A binder for this site on the Marinomonas sulfurtransferase TusA had to cover hydrophobic side chains on a helix and a neighboring strand while accommodating the charges scattered among them, mostly lysines. The starting design was a nanobody, numbered here sequentially along its chain. All structures and outcomes below were computed, so they describe predicted binding and not measurements.

Target sequence: MLNVQQYDVILDAKEDRCPMPLLKLKLALAKMAVGETICVYATDEGSLKDIPHFLALVGLPLVEQGEQDSIFHFVIRKQES

Starting nanobody: QVQLQESGGGLVMTGGSLRLSCAVSGRTDALDFQAWFRQAPGKEREFVSGMFWEDGLMYSADSVKDRFTISRDKTKNTVYLQMNSLKPEDTAVYYCAAIVVFNKRRRVVFIVTIYWGQGTQVTVSS

Computed backbone of the complex, before any changes:
């Protein structure tokens, strides 16, 4: 079965330690078009604070956040600032 | 391919200063983020300081943010790390890294590639 694409961009940061998941998210957002969505996967617990904190500072809503099997995910939609 | 060559490491006393250099060559037209990492004996490699190549925005780890300053010379494709007020816990091999985000024509997955230098030893004596 072909996968149904749920996100425009997937950022796999599961092997990264803080602050690399956040830095990679910032880099990806810079290359995304307005309206696109990104899902970040991370395992470093520092991301639970760093990513939501960054998003609040720049005024980007966290569309979704969750955890499964010790893997965190964060969904963000790029918006005009 | 991106190639990185660090220099400027050495032995310094506590409270001293060093300036590291990282010359970048090869495919430099796709650089997105230049960074310094370090690895002390028995520890994992950790982020020290980095700079977005496009706009020059800087980030540093909390442990060094008041003491280390990253800078660049675009005409020489060189990144610097000015390290002041050095402490014994700063002893490590310091690696220059170039982080490139590739957005292939498939928009599902960004490919993030990290190119590493060979490292330069910094030793801070008590």
């Amino acid at each position: 079965m072909l996968n149904v694409q749920q996100y425009d961009v997937i950022l796999d940061a599961k092997e990264d330690r803080c602050p690399m998941p956040l830095l990679k998210l910032k880099l990806a957002l810079a290359k995304m078009a307005v309206g696109e969505t990104i899902c970040v996967y991370a395992t470093d617990e520092g991301s639970l604070k760093d990513i939501p904190h960054f998003l609040a500072l720049v005024g980007l809503p966290l569309v979704e956040q969750g955890e499964q099997d010790s893997i965190f995910h964060f969904v963000i939609r790029k918006q005009e600032s | 391919q991106v190639q990185l060559q660090e220099s400027g490491g050495g032995l310094v006393m506590t409270g001293g200063s060093l300036r590291l250099s990282c010359a970048v060559s090869g495919r430099t037209d796709a650089l997105d983020f230049q960074a310094w990492f370090r690895q002390a004996p028995g520890k994992e490699r950790e982020f020290v300081s980095g700079m977005f190549w496009e706009d020059g925005l800087m980030y540093s780890a909390d442990s060094v943010k008041d003491r280390f300053t990253i800078s660049r010379d675009k005409t020489k494709n060189t990144v610097y790390l000015q390290m002041n007020s050095l402490k014994p816990e700063d002893t490590a091999v310091y690696y220059c890294a170039a982080i490139v985000v590739f957005n292939k024509r498939r928009r599902v997955v960004f490919i993030v590639t990290i190119y590493w230098g060979q490292g330069t030893q910094v030793t801070v004596s008590s």

The nanobody's framework, CDR1 and CDR2 lay against the target's M20–K31 helix and the loop before it, while CDR3 reached across to the strand at target V9 and I10. Each round mutated the parent, the best design up to that point, and was compared with it.

## Round 1: F52->H + V108->F

Binder F52 in CDR2 rested on target K26 and L27, and V108 in CDR3 paired its backbone with target I10. The variant ranked worse and was dropped. The model could not place it with confidence. A more polar ring on the helix or extra bulk beside the strand could have been responsible.

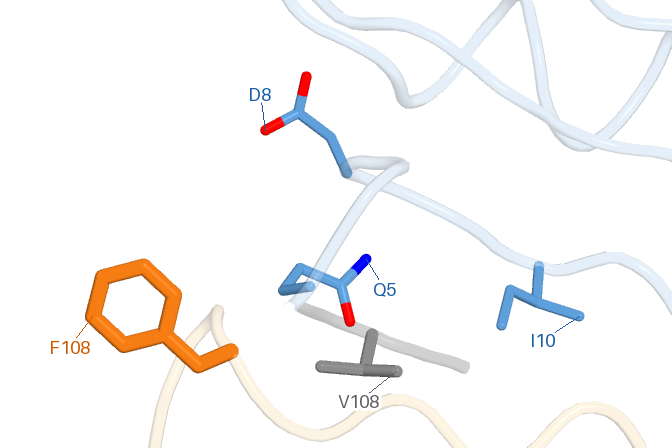
V108->F near target Q5, D8 and I10, with the variant laid onto the parent's pose (old side chain gray, new one orange, target residues blue). Here and below, any dashes link polar atoms that lie close in one sampled model; the text goes by what most predictions agree on, which may be fewer bonds.

## Round 2: I99->L + N103->A

In CDR3, I99 only grazed target M20 and L27, and N103 had no lasting contact. The pair brought a predicted gain and became the parent. L99 settled against both helix residues, while A103 stayed free. Binder L57 also reached target K26, and binder Y59 reached L22. Leucine's shape may have fitted the helix better, though neither mutation was tested alone.

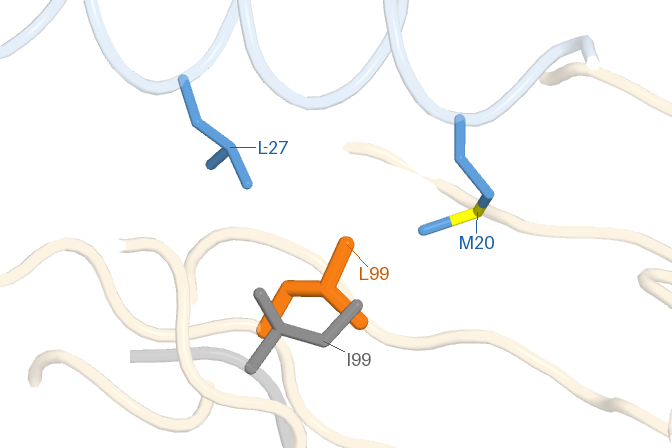
I99->L beside target M20 and L27.

## Round 3: L99->S

Binder L99 lay against target M20 and L27. With serine there, the design ranked far lower and was discarded. No reliable binding pose emerged, suggesting that this patch needed a nonpolar side chain larger than serine.

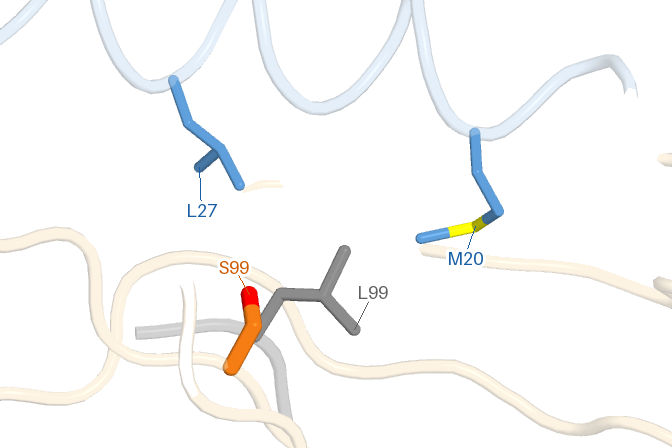
L99->S beside target M20 and L27.

## Round 4: V108->G + V112->D

Binder V108 hydrogen-bonded through its backbone to target I10, and V112, also in CDR3, touched K24. Predicted affinity increased, and both mutations were kept. G108 added a backbone bond to target D8, and D112 formed a salt bridge with K24 while still lying against it. Nearby packing shifted, with binder L99 leaving M20 and F110 trading M32 for L11. Either glycine's flexibility or the new charge pair could explain the gain.

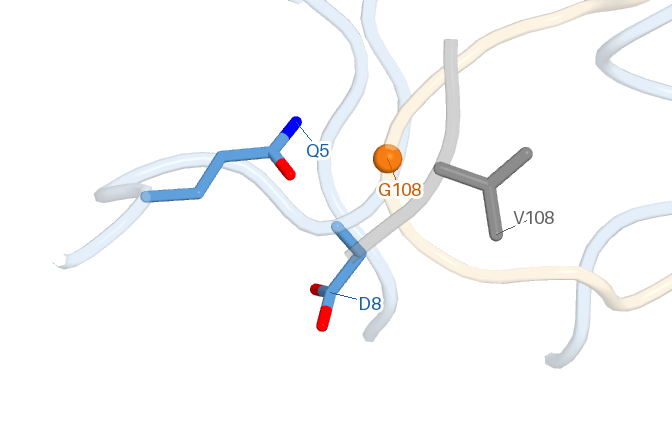
V108->G near target Q5 and D8.

## Round 5: F110->S

Binder F110 in CDR3 spanned strand and helix, touching target L11, K24, L27 and A28 and bonding to the I10 backbone. The mutation was predicted to weaken binding and was not kept. Serine preserved the I10 bond and the L11 contact but lost the helix, so the ring's reach probably mattered.

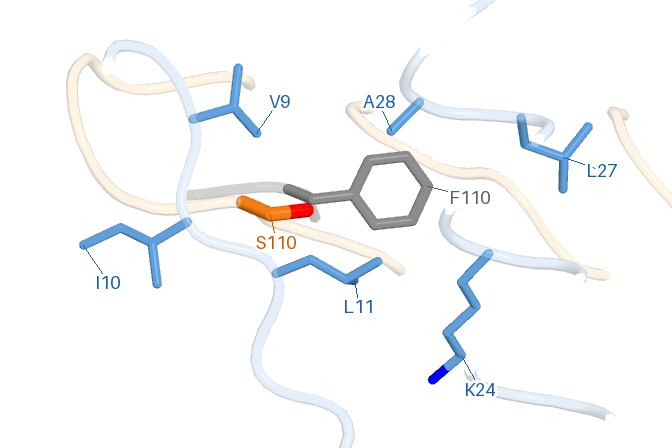
F110->S among target V9, I10, L11, K24, L27 and A28.

## Round 6: V101->L

Binder V101 in CDR3 sat against target L27 and K31. The leucine variant ranked higher and took over as parent. L101 covered L27 and A28 and made a hydrogen bond to K31 involving the backbone, while binder F110 shifted from L11 to M32 and I38. The longer side chain seems to have seated the loop better.

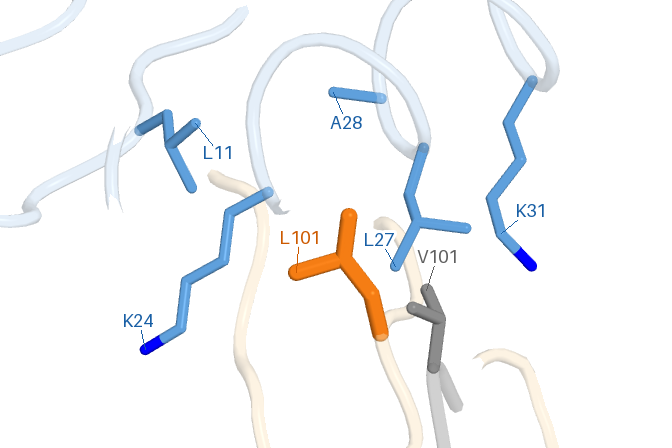
V101->L near target L11, K24, L27, A28 and K31.

## Round 7: G108->D + F110->L

Binder G108 made backbone hydrogen bonds to target Q5 and I10. F110 also bonded to I10, and its ring touched V9, A28, K31, M32 and I38. The result was a predicted loss, so the parent stayed. Both I10 bonds survived, but D108 lost Q5 and L110 packed only against V9 and L11. Losing the helix echoed round 5, although an aspartate near target D8 may also have hurt.

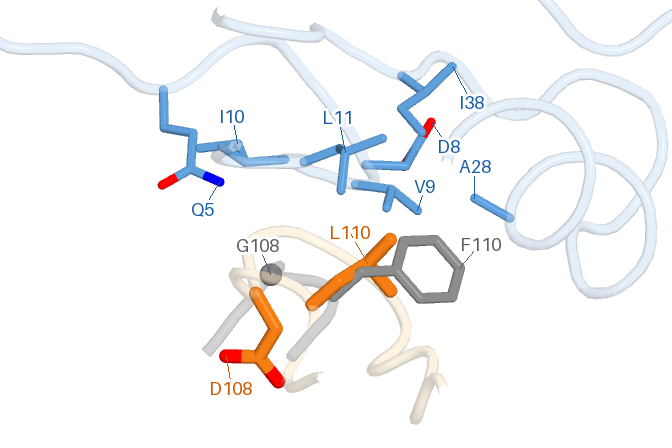
G108->D + F110->L near target Q5, D8, V9, I10, L11, A28 and I38.

## Round 8: L101->A

Binder L101 covered target L27 and A28 and hydrogen-bonded to K31. Predicted affinity decreased, and leucine was retained. Alanine merely brushed L27 and K31, and binder R105 lost a salt bridge with target E36. With leucine ahead of both valine and alanine, side-chain length appeared to count here.

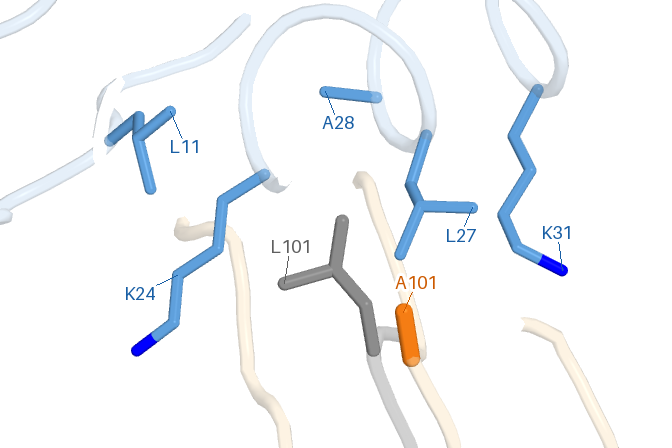
L101->A near target L11, K24, L27, A28 and K31.

## Round 9: L57->W + L99->F

Binder L57 in CDR2 was by now scarcely touching target K26, and L99 leaned on K24. This combination ranked lower and was set aside. W57 packed against K26 and F99 moved to M20, but framework F37 lost M20 and binder F110 lost I38. The larger rings may have displaced established contacts, though neither could be blamed individually.

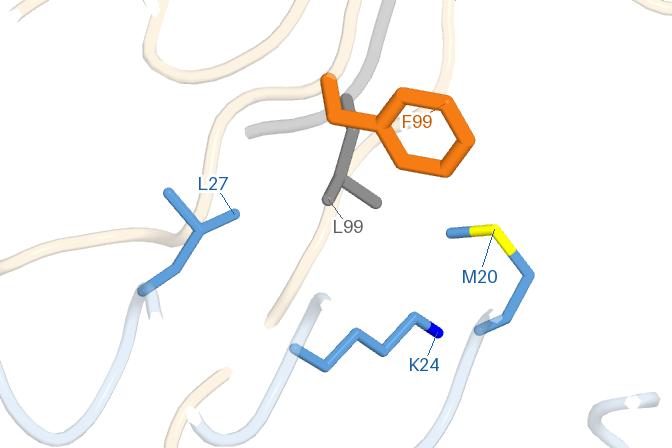
L99->F near target M20, K24 and L27.

## Round 10: D29->S

Binder D29 in CDR1 had no persistent contact with the target. The ranking was essentially unchanged, and the parent remained. Serine made no steady contact either, as expected for a position outside the interface.

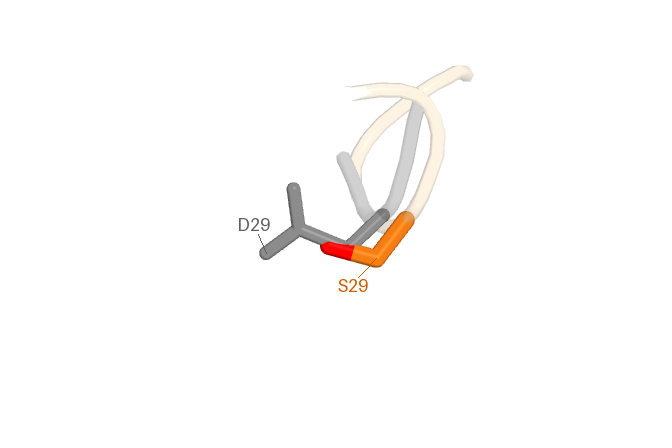
D29->S, with no target residue close enough to draw.

## Round 11: A103->L

Binder A103 made no stable contact with the target. Leucine was predicted to strengthen binding and was carried forward. It reached target V9, probably extending the hydrophobic interface along the strand.

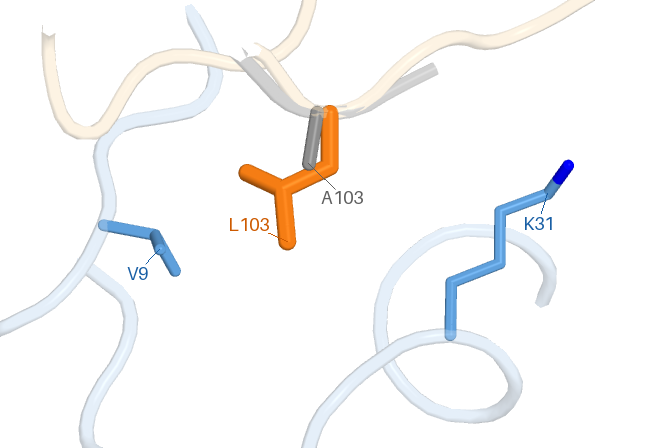
A103->L near target V9 and K31.

## Round 12: F52->Y

The ring of binder F52 lay across target L23, K26 and L27. Tyrosine ranked about level and was not adopted. It kept that packing and added a hydrogen bond to the L23 backbone, which may only have repaid the cost of taking its hydroxyl out of water.

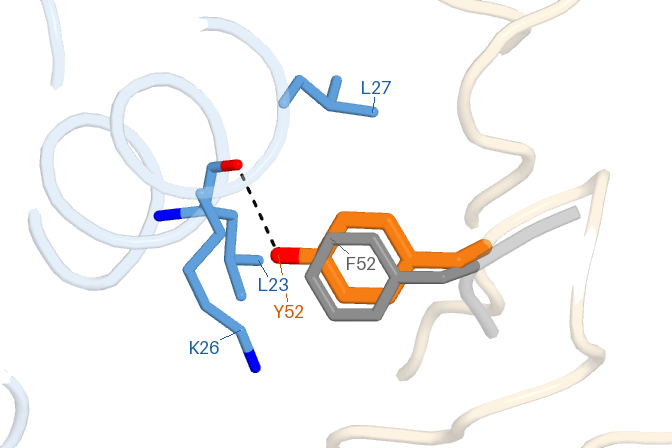
F52->Y against target L23, K26 and L27.

## Round 13: L57->S

Binder L57 rested on target K26 in the current parent. Predicted affinity hardly moved, and leucine stayed. Serine barely reached K26, and binder D55 lost its salt bridge to that lysine, so both contacts apparently contributed little.

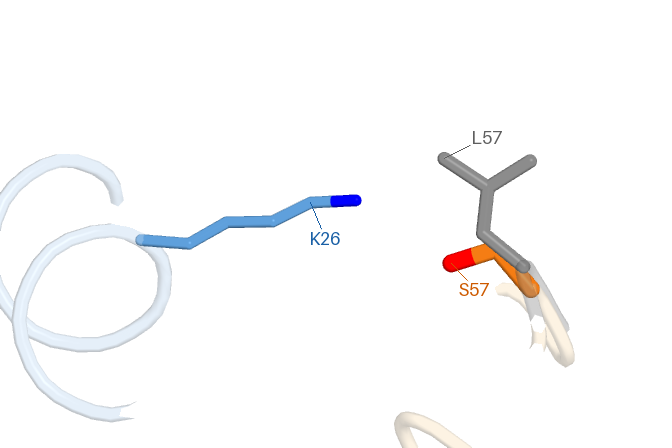
L57->S beside target K26.

## Round 14: L103->P

Binder L103 packed against target V9. Proline caused a large predicted loss and was rejected. The V9 contact disappeared, but alanine had also lacked it, so proline's rigid backbone may have distorted CDR3 as well.

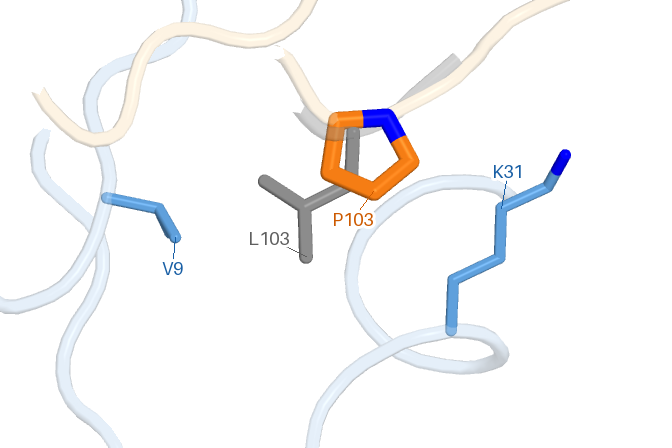
L103->P near target V9 and K31.

## Round 15: R105->V

Binder R105 in CDR3 formed a salt bridge with target E36. The variant ranked worse, leaving arginine in place. Short, uncharged valine found no steady partner, which suggests that the charge pair had been useful.

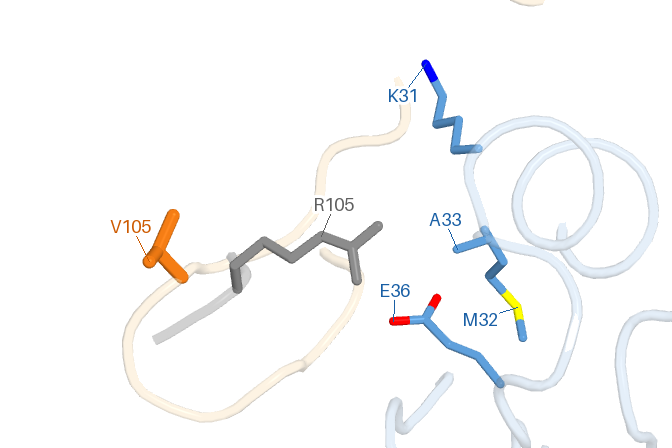
R105->V near target K31, M32, A33 and E36.

## Round 16: L103->E

Binder L103 again started in contact with target V9. Predicted affinity decreased, and the mutation was not kept. Glutamate still touched V9 but brought its negative charge close to target E36, making repulsion a likely cause.

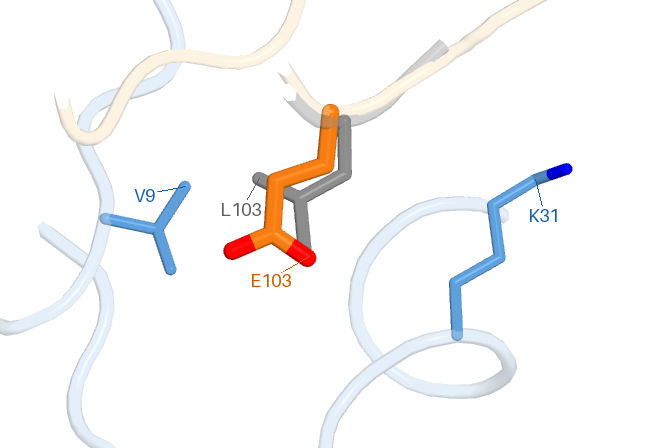
L103->E near target V9 and K31.

## The final design

The best design came from round 11 and ranked far better than the start, with a confidently predicted interface. Its mutations, all in CDR3, were I99->L + V101->L + N103->L + V108->G + V112->D.

Final nanobody: QVQLQESGGGLVMTGGSLRLSCAVSGRTDALDFQAWFRQAPGKEREFVSGMFWEDGLMYSADSVKDRFTISRDKTKNTVYLQMNSLKPEDTAVYYCAALVLFLKRRRGVFIDTIYWGQGTQVTVSS

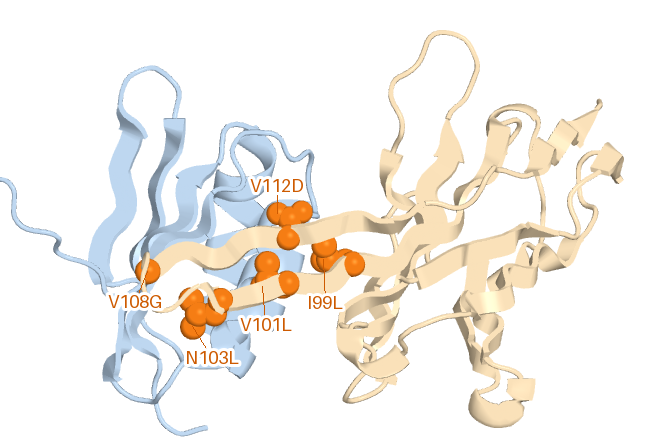
The final complex, with the target pale blue, the binder pale orange and side chains that differ from the start as orange spheres.

## What the target wanted

The predictions favored a hydrophobic CDR3 bridging helix and strand. Binder L99 and L101 covered the helix around target L27, L103 reached V9, and the ring of F110 lay between the two elements. Backbone bonds from G108 and F110 held target I10. At the edges, the predictions favored a positive side chain at binder 105 facing target E36, and probably a negative one at 112 facing K24, although D112 only ever arrived together with G108.

Binder F33, F37, F47 and Y59 covered target P19, M20 and L23, while binder D32 and E44 paired with K31 and R17, but none was varied. Position 52 accepted phenylalanine or tyrosine, and positions 29 and 57 tolerated serine.

The predictions disfavored small side chains at binder 99, 101 and 110, proline or a negative charge at 103, and removal of the arginine at 105. Added aromatic bulk at 57, 99 or 108 also appeared in lower-ranked designs, but only alongside another mutation.